# Designing a nanobody against a general stress protein from Bacteroidota

A surface that mixes a β-strand with a glutamate-rich helix makes competing demands on a binder. Exposed backbone needs precisely placed hydrogen-bond partners, carboxylates need water or polar groups, and the nonpolar side chains between them favor close packing. A general stress protein from Bacteroidota presents such a site, addressed here with a nanobody (VHH). All structures are model-generated, and the effects on binding are predicted by evaluating those interfaces rather than measured.

Target sequence: MFHIMKTSEDLQAALDASQEKPIVIFKHSATCPFSAAAQIEVAHAKHDLDVYGIVLQYTPDLKMEIAEKLDVEHQSPQAITVYKGKAVNHYWRGDIQERTLKNEVKELTEA

Starting nanobody: DVQLQASGGGSVQAGGSLRLSCVASQNIFNASVSGWYRQVPGSQRERVALIGKRVTFYAGSVEGRFTISRDNAKNSIYLQMNNLKPEDSAVYYCRALGDSEYWGQGTQVTVSS

Here is the predicted structure of the unmutated complex.
Amino acid sequence: MFHIMKTSEDLQAALDASQEKPIVIFKHSATCPFSAAAQIEVAHAKHDLDVYGIVLQYTPDLKMEIAEKLDVEHQSPQAITVYKGKAVNHYWRGDIQERTLKNEVKELTEA
Amino acid sequence: DVQLQASGGGSVQAGGSLRLSCVASQNIFNASVSGWYRQVPGSQRERVALIGKRVTFYAGSVEGRFTISRDNAKNSIYLQMNNLKPEDSAVYYCRALGDSEYWGQGTQVTVSS
């Protein structure tokens, strides 16, 4: 499932959803080749995962709010695995990979 | 190929402490999620503790008594187990995620009354 975040309320909904199961927050840059490659990885992952995405050029205020609430330094592109309202890991550029995200969410999810 | 070596198990009386160690042949414990699992014969392997970049999660039955930690310079994770109970007796396995999934061979913990 893929959700676009535009407002602080959207981010809060993502953090609330993370209380029940792990989620992925994806920060996409529309003008960056590294972000285009990362978007392909996330597009494959969203078939099995709940992904909450922003496009940095359209929602610049959210990038800093995400960084503050999750205590994760902003990077572009960035994927953050979130569980119980806390950032578990964060990945930048080529480290944003479908298999990494899927395996981590599976590991965090109670069997 | 990454190899995980778990150690530090043994026999201890209830109320005692043990510290488990898991050493990886490569720097793998900061790639994704790592942790400790345990298994009693005849049961499924259960999750005990997980560690991400800056966050930890614990099974309810061990929270407050067990502490997972990581030392990236030594390619290691640890499980400090305090106030041990007979129900903590099991084989403990370390695990690491990265591009693949890795398991240690296990270390036996036996807690007697």

Numbering is sequential along each chain and follows no antibody scheme. Target residues are identified as such; all others belong to the binder. Each step is compared with the parent, the best design up to that point.

Initially, CDR2 lies along the target's strand, where the backbone of K53 pairs with target V88 and R54 forms a salt bridge with target D71. On the target's helix, V33 packs against E104 and L108, while Y37, R47, R95 and L97 converge on target E107.

## 1. R54K+F57L+R95Q+D99T

With R54K+F57L+R95Q+D99T, predicted affinity falls sharply, and no reliable pose remains. In the parent, R95 pairs with target E107 and F57 packs against target Y83, K84, V88 and L108. Neutralizing the first and shrinking the second may weaken both sides of the site, although no single substitution can be blamed.

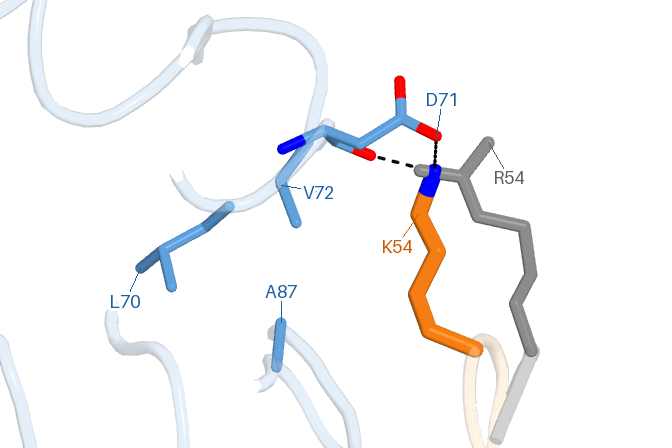
R54K near target D71, V72 and A87, with the old side chain gray, the new one orange and target residues blue. Each close-up shows one of several predicted models, with close polar atoms joined by dashes; a bond that most other predictions lack is treated as absent in the text.

## 2. S32D+G52D+F57W+D99H

S32D+G52D+F57W+D99H is computed to be strongly unfavorable, leaving the binding mode uncertain. In CDR1, S32 hydrogen-bonds to target E104, which an aspartate would probably repel. G52D may also crowd the target's strand at V88 and N89.

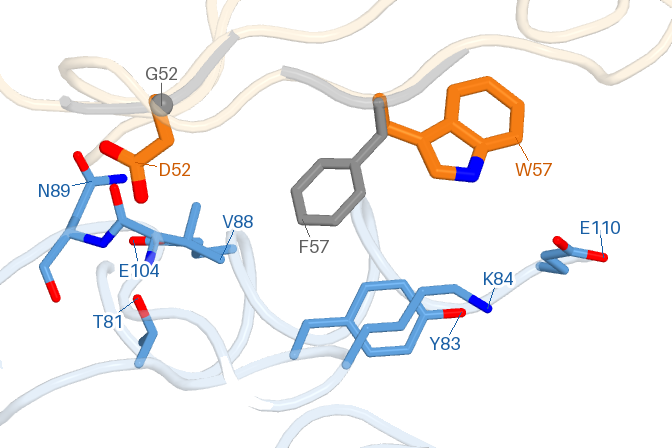
F57W and G52D near target Y83, V88 and N89, with the variant laid onto the parent's pose.

## 3. R54H+G98L

Predicted affinity drops steeply for R54H+G98L, which cannot be placed with confidence. A mostly neutral histidine is unlikely to preserve the salt bridge to target D71. G98 has no stable contact to lose, but leucine could restrict the conformation of CDR3.

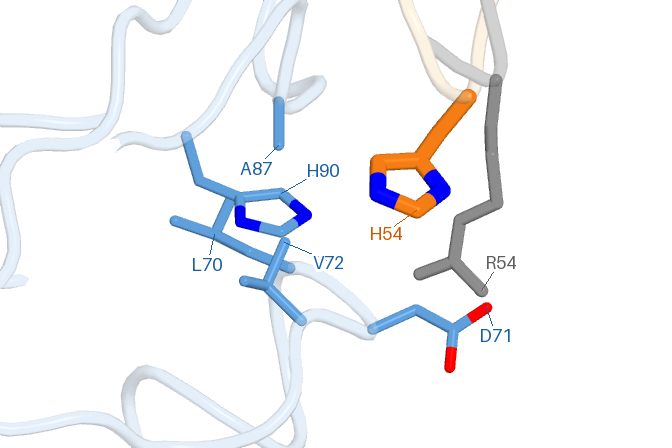
R54H beside target D71, V72, A87 and H90.

## 4. F57W+R95D+L97F+G98V

The combination F57W+R95D+L97F+G98V is computed to be highly unfavorable and yields no dependable complex. R95D puts an acid where the parent has a salt bridge to target E107. Repulsion is a plausible cause, perhaps compounded by bulkier groups at 57 and at 97, which packs on target N103 and E107.

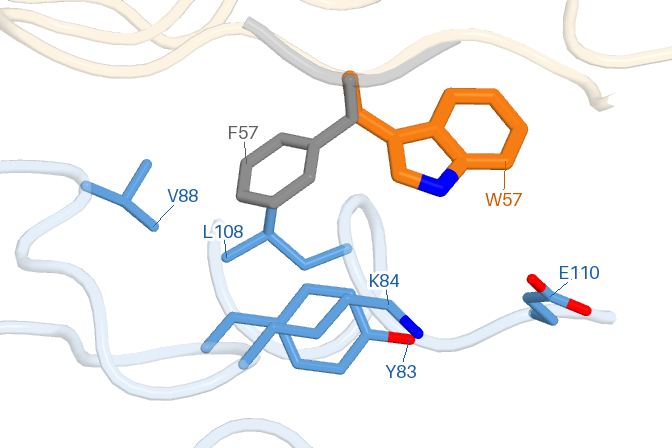
F57W near target Y83, K84, V88 and L108, with the variant laid onto the parent's pose.

## 5. V55S+G98L

Predicted affinity falls with V55S+G98L. In CDR2, serine trades packing on target V88 for a hydrogen bond to the backbone of target A87, and the L98 backbone bonds to target N103. R54 gains strand contacts, while S32 loses its bond to target E104. These mixed changes do not clearly explain the decline, and the starting design remains the parent.

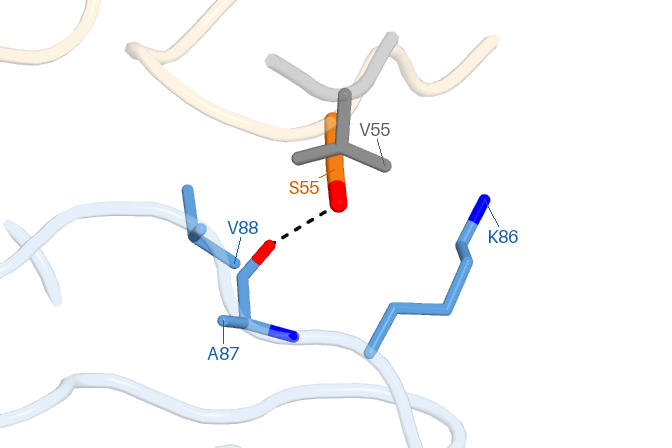
V55S beside target K86, A87 and V88.

## 6. V33L+K53R+R54Y+D99R

V33L+K53R+R54Y+D99R is computed to be favorable and becomes the parent. Y54 gives up the salt bridge to target D71, but packs on target V72, A87, N89 and H90, hydrogen-bonds to that histidine and pairs its backbone with target V88. R53 keeps the lysine's contacts, and L33 extends its packing to target E107.

In CDR3, the new arginine packs on target Q97 and R99 despite the nearby like charge, and its backbone bonds to target N103. Broader packing and additional strand pairing plausibly outweigh the losses, which include the bond from S32 to target E104, but the credit belongs to the group.

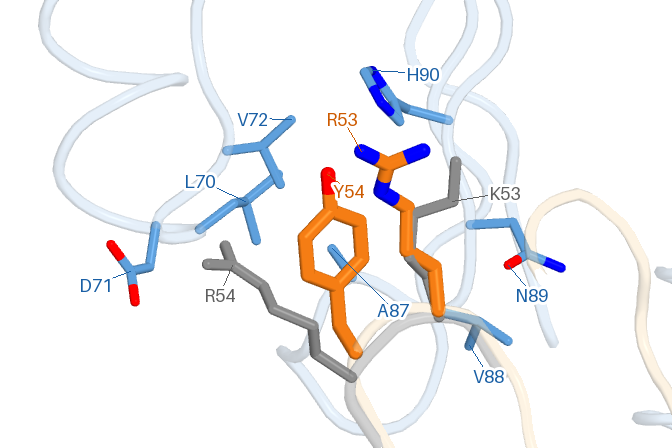
R54Y and K53R near target V72, A87, V88, N89 and H90.

## 7. S32N+G98S

Predicted affinity rises with S32N+G98S, and both substitutions are carried forward. The contacts do not account for the gain: N32 loses the backbone bond to target N89 and only grazes the surface, while S98 keeps the glycine's backbone bond to target N103. Serine might help by making CDR3 less flexible.

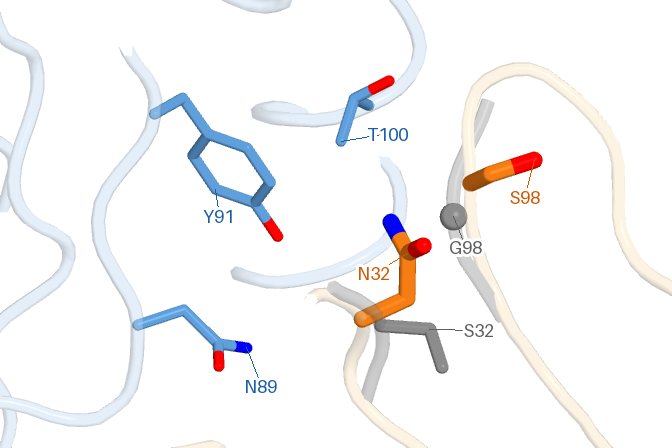
G98S and S32N near target N89, Y91 and T100.

## 8. A31R+R53N+R95K+L97N

For A31R+R53N+R95K+L97N, the computed effect is strongly unfavorable. R31 gains a salt bridge to target D95, and K95 retains the one to target E107. However, N53 no longer packs on target H90, nor N97 on target N103, suggesting that an added ion pair does not compensate for lost packing.

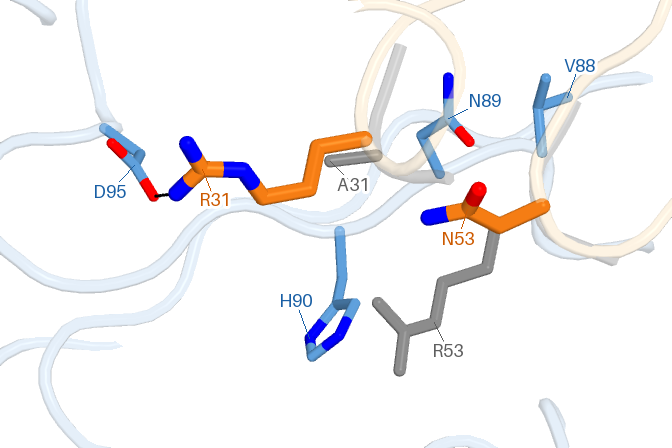
R53N and A31R near target V88, N89, H90 and D95.

## 9. L33Q+Y54F+F57I+R99V

L33Q+Y54F+F57I+R99V brings a large fall in predicted affinity and leaves no credible pose. Glutamine makes the contact with target L108 more polar, while isoleucine removes the ring that packs on target Y83, V88 and L108. Either could matter, as could the loss of the hydroxyl at 54 or the long side chain at 99.

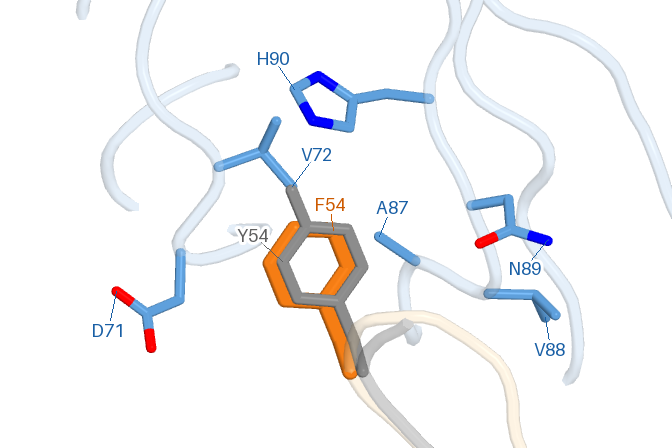
Y54F near target V72, A87, V88, N89 and H90.

## 10. Y54H+S98L

Predicted affinity falls markedly with Y54H+S98L. Whereas Y54 packs across the target's strand and pairs with its V88, H54 makes only glancing contact with that valine. L98 keeps the backbone bond to target N103, but the binder's R99 loses its bond to target T100. Both loops are affected, so the responsible substitution is unclear.

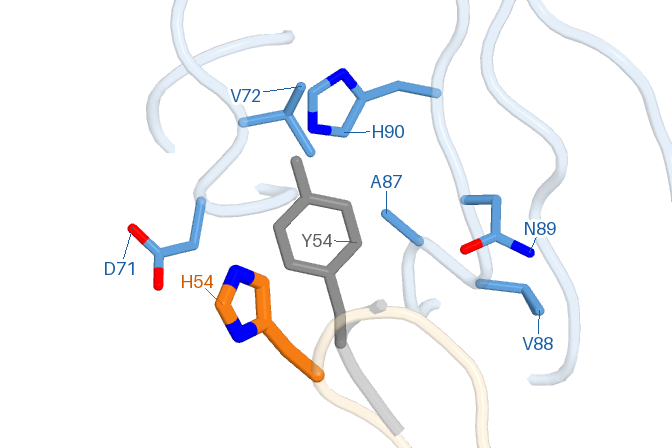
Y54H near target V72, A87, V88 and H90.

## 11. Y54H+V55S

Y54H+V55S is computed to be roughly neutral, and the parent is retained. Here H54 preserves the strand pairing and most of the tyrosine's packing, and hydrogen-bonds to target H90. S55 again exchanges packing on target V88 for a bond to the backbone of target A87. Histidine can therefore fit, suggesting that the loss in step 10 depends on the accompanying L98 or V55.

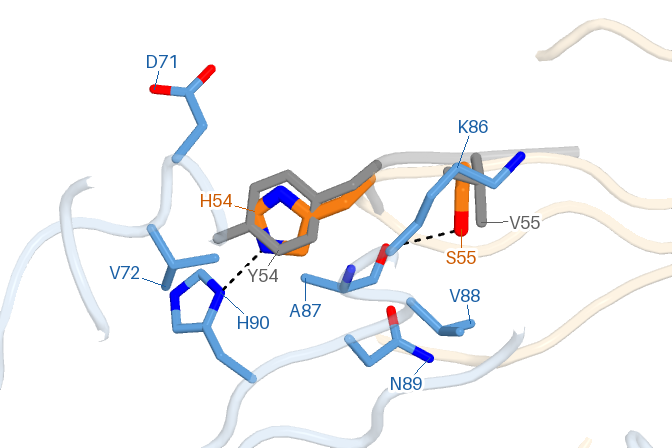
Y54H and V55S near target V72, K86, A87, V88 and H90.

## 12. V55G+S98L+R99G

With V55G+S98L+R99G, predicted affinity declines steeply. G55 loses the packing on target K86 and V88, and positions 98 and 99 cease to make stable contact with target Q97, T100 or N103. The two glycines remove side-chain surface and probably loosen both loops.

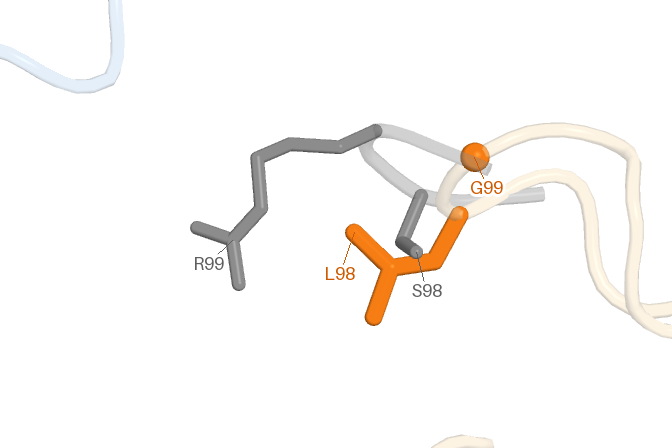
R99G and S98L, with the parent laid onto the new pose and no target residue close enough to be drawn.

## 13. L33N+R53T+S98R

L33N+R53T+S98R is computed to be very unfavorable, with no well-defined pose. Asparagine is a poor replacement for the leucine covering target E104, E107 and L108, and threonine may be too short to pack on target H90. The effect of R98 cannot be separated from these.

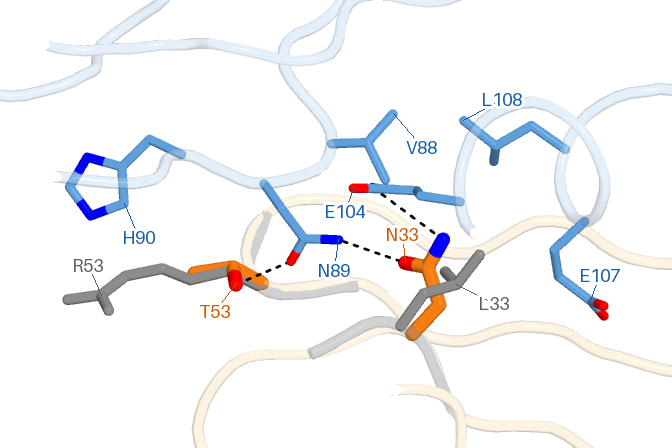
L33N and R53T near target V88, N89, H90, E104, E107 and L108.

## 14. G52S+T56P

A large fall in predicted affinity follows G52S+T56P. S52 packs on target V88 and bonds to its backbone, but R53 and Y54 both lose their backbone pairing with that residue. The serine may compete for the strand edge, or P56, which has no stable target contact, may distort CDR2.

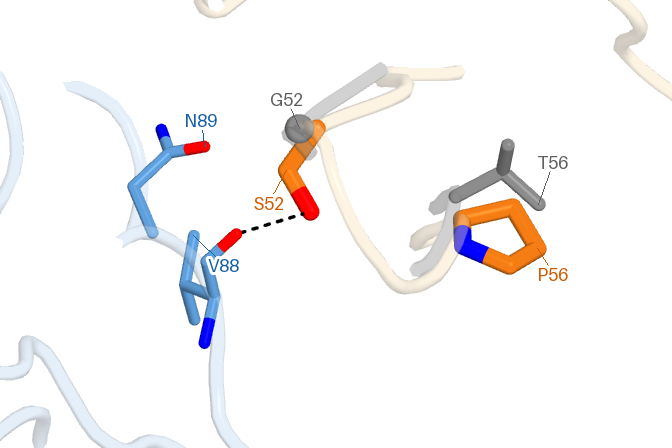
G52S and T56P near target V88 and N89.

## 15. A31T+N32S+S98Y+R99T

Predicted affinity is essentially unchanged by A31T+N32S+S98Y+R99T, so the parent stays. S32 regains the backbone bond to target N89, while T31 remains peripheral. Y98 packs on target Y91 and T100 and hydrogen-bonds to target D95, and T99 keeps contact with target Q97 and N103. This part of CDR3 appears to accommodate quite different side chains, though the extra contacts bring no net gain.

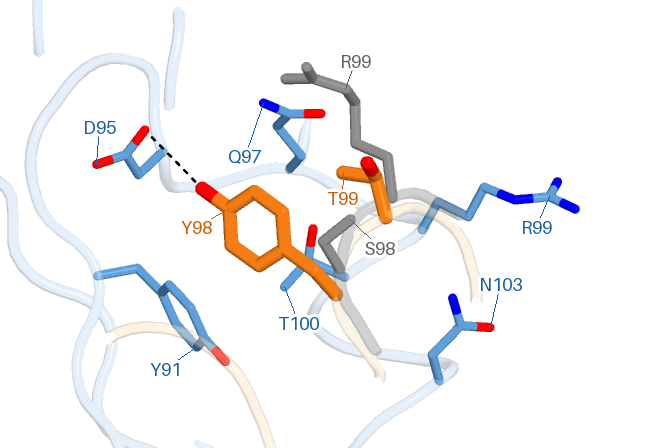
R99T and S98Y near target Y91, D95, Q97, T100 and N103.

## 16. A31P+R53V+S98I+S100L

The computed effect of A31P+R53V+S98I+S100L is severely unfavorable, and the complex cannot be modelled with confidence. Valine shortens the side chain that packs on target N89 and H90. Proline in CDR1 and two hydrophobic residues in CDR3 may also reshape the loops, including the segment bonded to target N103.

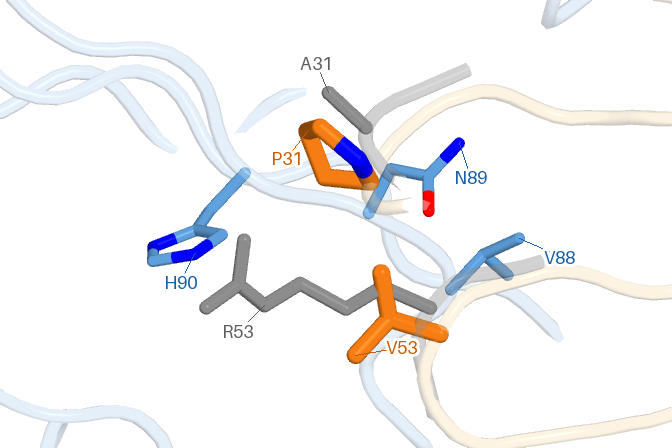
R53V and A31P near target V88, N89 and H90.

## 17. A31T+N32S+S98D+R99D

A31T+N32S+S98D+R99D is computed to be unfavorable. D98 keeps the backbone bond to target N103, but D99 loses its own, along with the packing on target Q97, and S32 forms no bond to target N89. Because only positions 98 and 99 differ from step 15, the aspartate pair is implicated, possibly through repulsion from the acidic target surface.

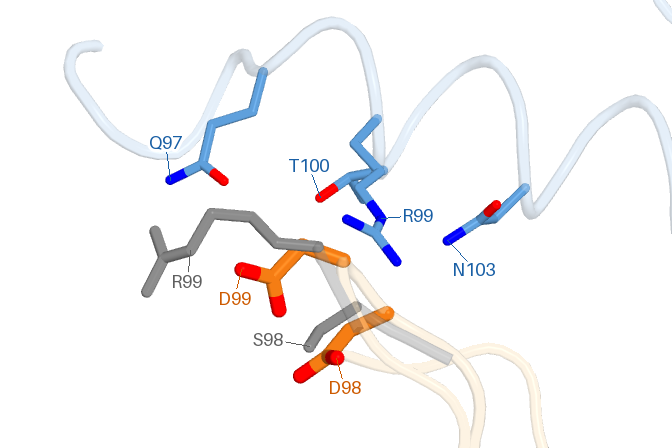
R99D and S98D near target Q97, R99, T100 and N103.

## 18. N32S+Y54H+V55S

Predicted affinity rises with N32S+Y54H+V55S, which becomes the parent. H54 and S55 repeat their interactions from step 11, F57 adds packing on target K86, and S32 restores the backbone bond to target N89. N32S alone distinguishes this variant from the neutral step 11, so serine appears beneficial alongside this CDR2, perhaps through that bond. Steps 7, 15 and 17 caution against assuming the same benefit in other backgrounds.

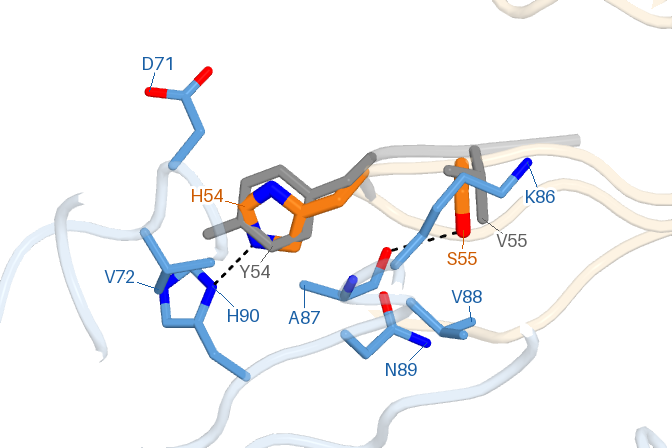
Y54H and V55S near target V72, K86, A87, V88, N89 and H90.

## 19. H54V+S55L

H54V+S55L is computed to be strongly unfavorable, and the parent is kept. V54 still pairs with and packs on target V88, but loses target V72, A87, N89 and H90. L55 retains packing on target K86 without the bond to target A87. Backbone pairing thus seems insufficient without the side-chain contacts around it.

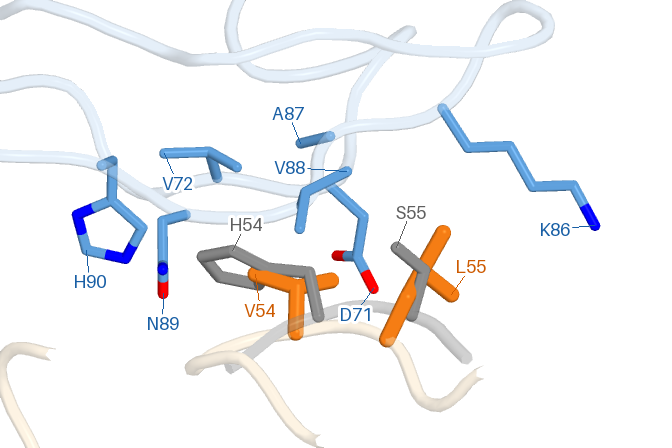
H54V and S55L near target V72, K86, A87, V88 and H90.

## What the target favors

The best design is that of step 18, which carries V33L+K53R+R54H+V55S+G98S+D99R relative to the start. Its predicted affinity is much higher, and its interface is modelled with confidence.

Final nanobody: DVQLQASGGGSVQAGGSLRLSCVASQNIFNASLSGWYRQVPGSQRERVALIGRHSTFYAGSVEGRFTISRDNAKNSIYLQMNNLKPEDSAVYYCRALSRSEYWGQGTQVTVSS

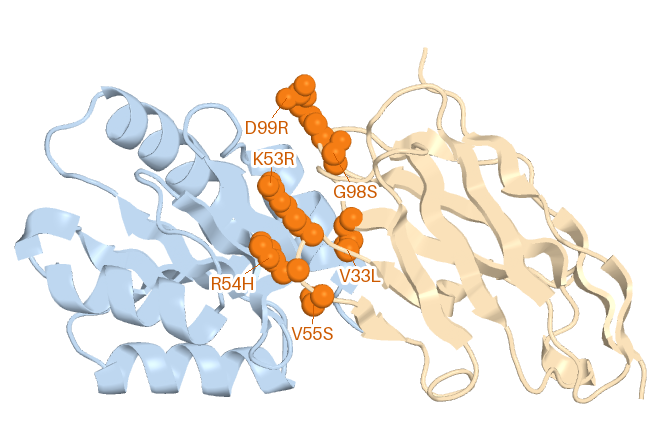
The final complex, with the target pale blue, the binder pale orange and side chains that differ from the start as orange spheres.

Along the target's strand, the predictions favor a CDR2 that pairs with V88 through the backbones of positions 53 and 54. The preferred side chains are a long basic one at 53, packing on target H90, and a polar ring, histidine or tyrosine, at 54. With H54, serines at 55 and 32 work well together, bonding to target A87 and N89. F57 spans target Y83, V88 and L108, and every variant replacing it loses a reliable pose.

On the target's helix, the predictions favor leucine packing at 33 and 97, with Y37, R47 and R95 supplying hydrogen bonds and positive charge to target E107. Positions 98 and 99 bond to target N103 through their backbones, with serine and arginine preferred and tyrosine and threonine tolerated as a pair.

The predictions argue against polar residues at 33, side chains added at 52, short ones at 53, aliphatic residues at 54 or 98, loss of the positive charge at 95 and paired aspartates at 98 and 99. Since the substitutions are all tested in combination, most of these preferences remain inferences about individual positions.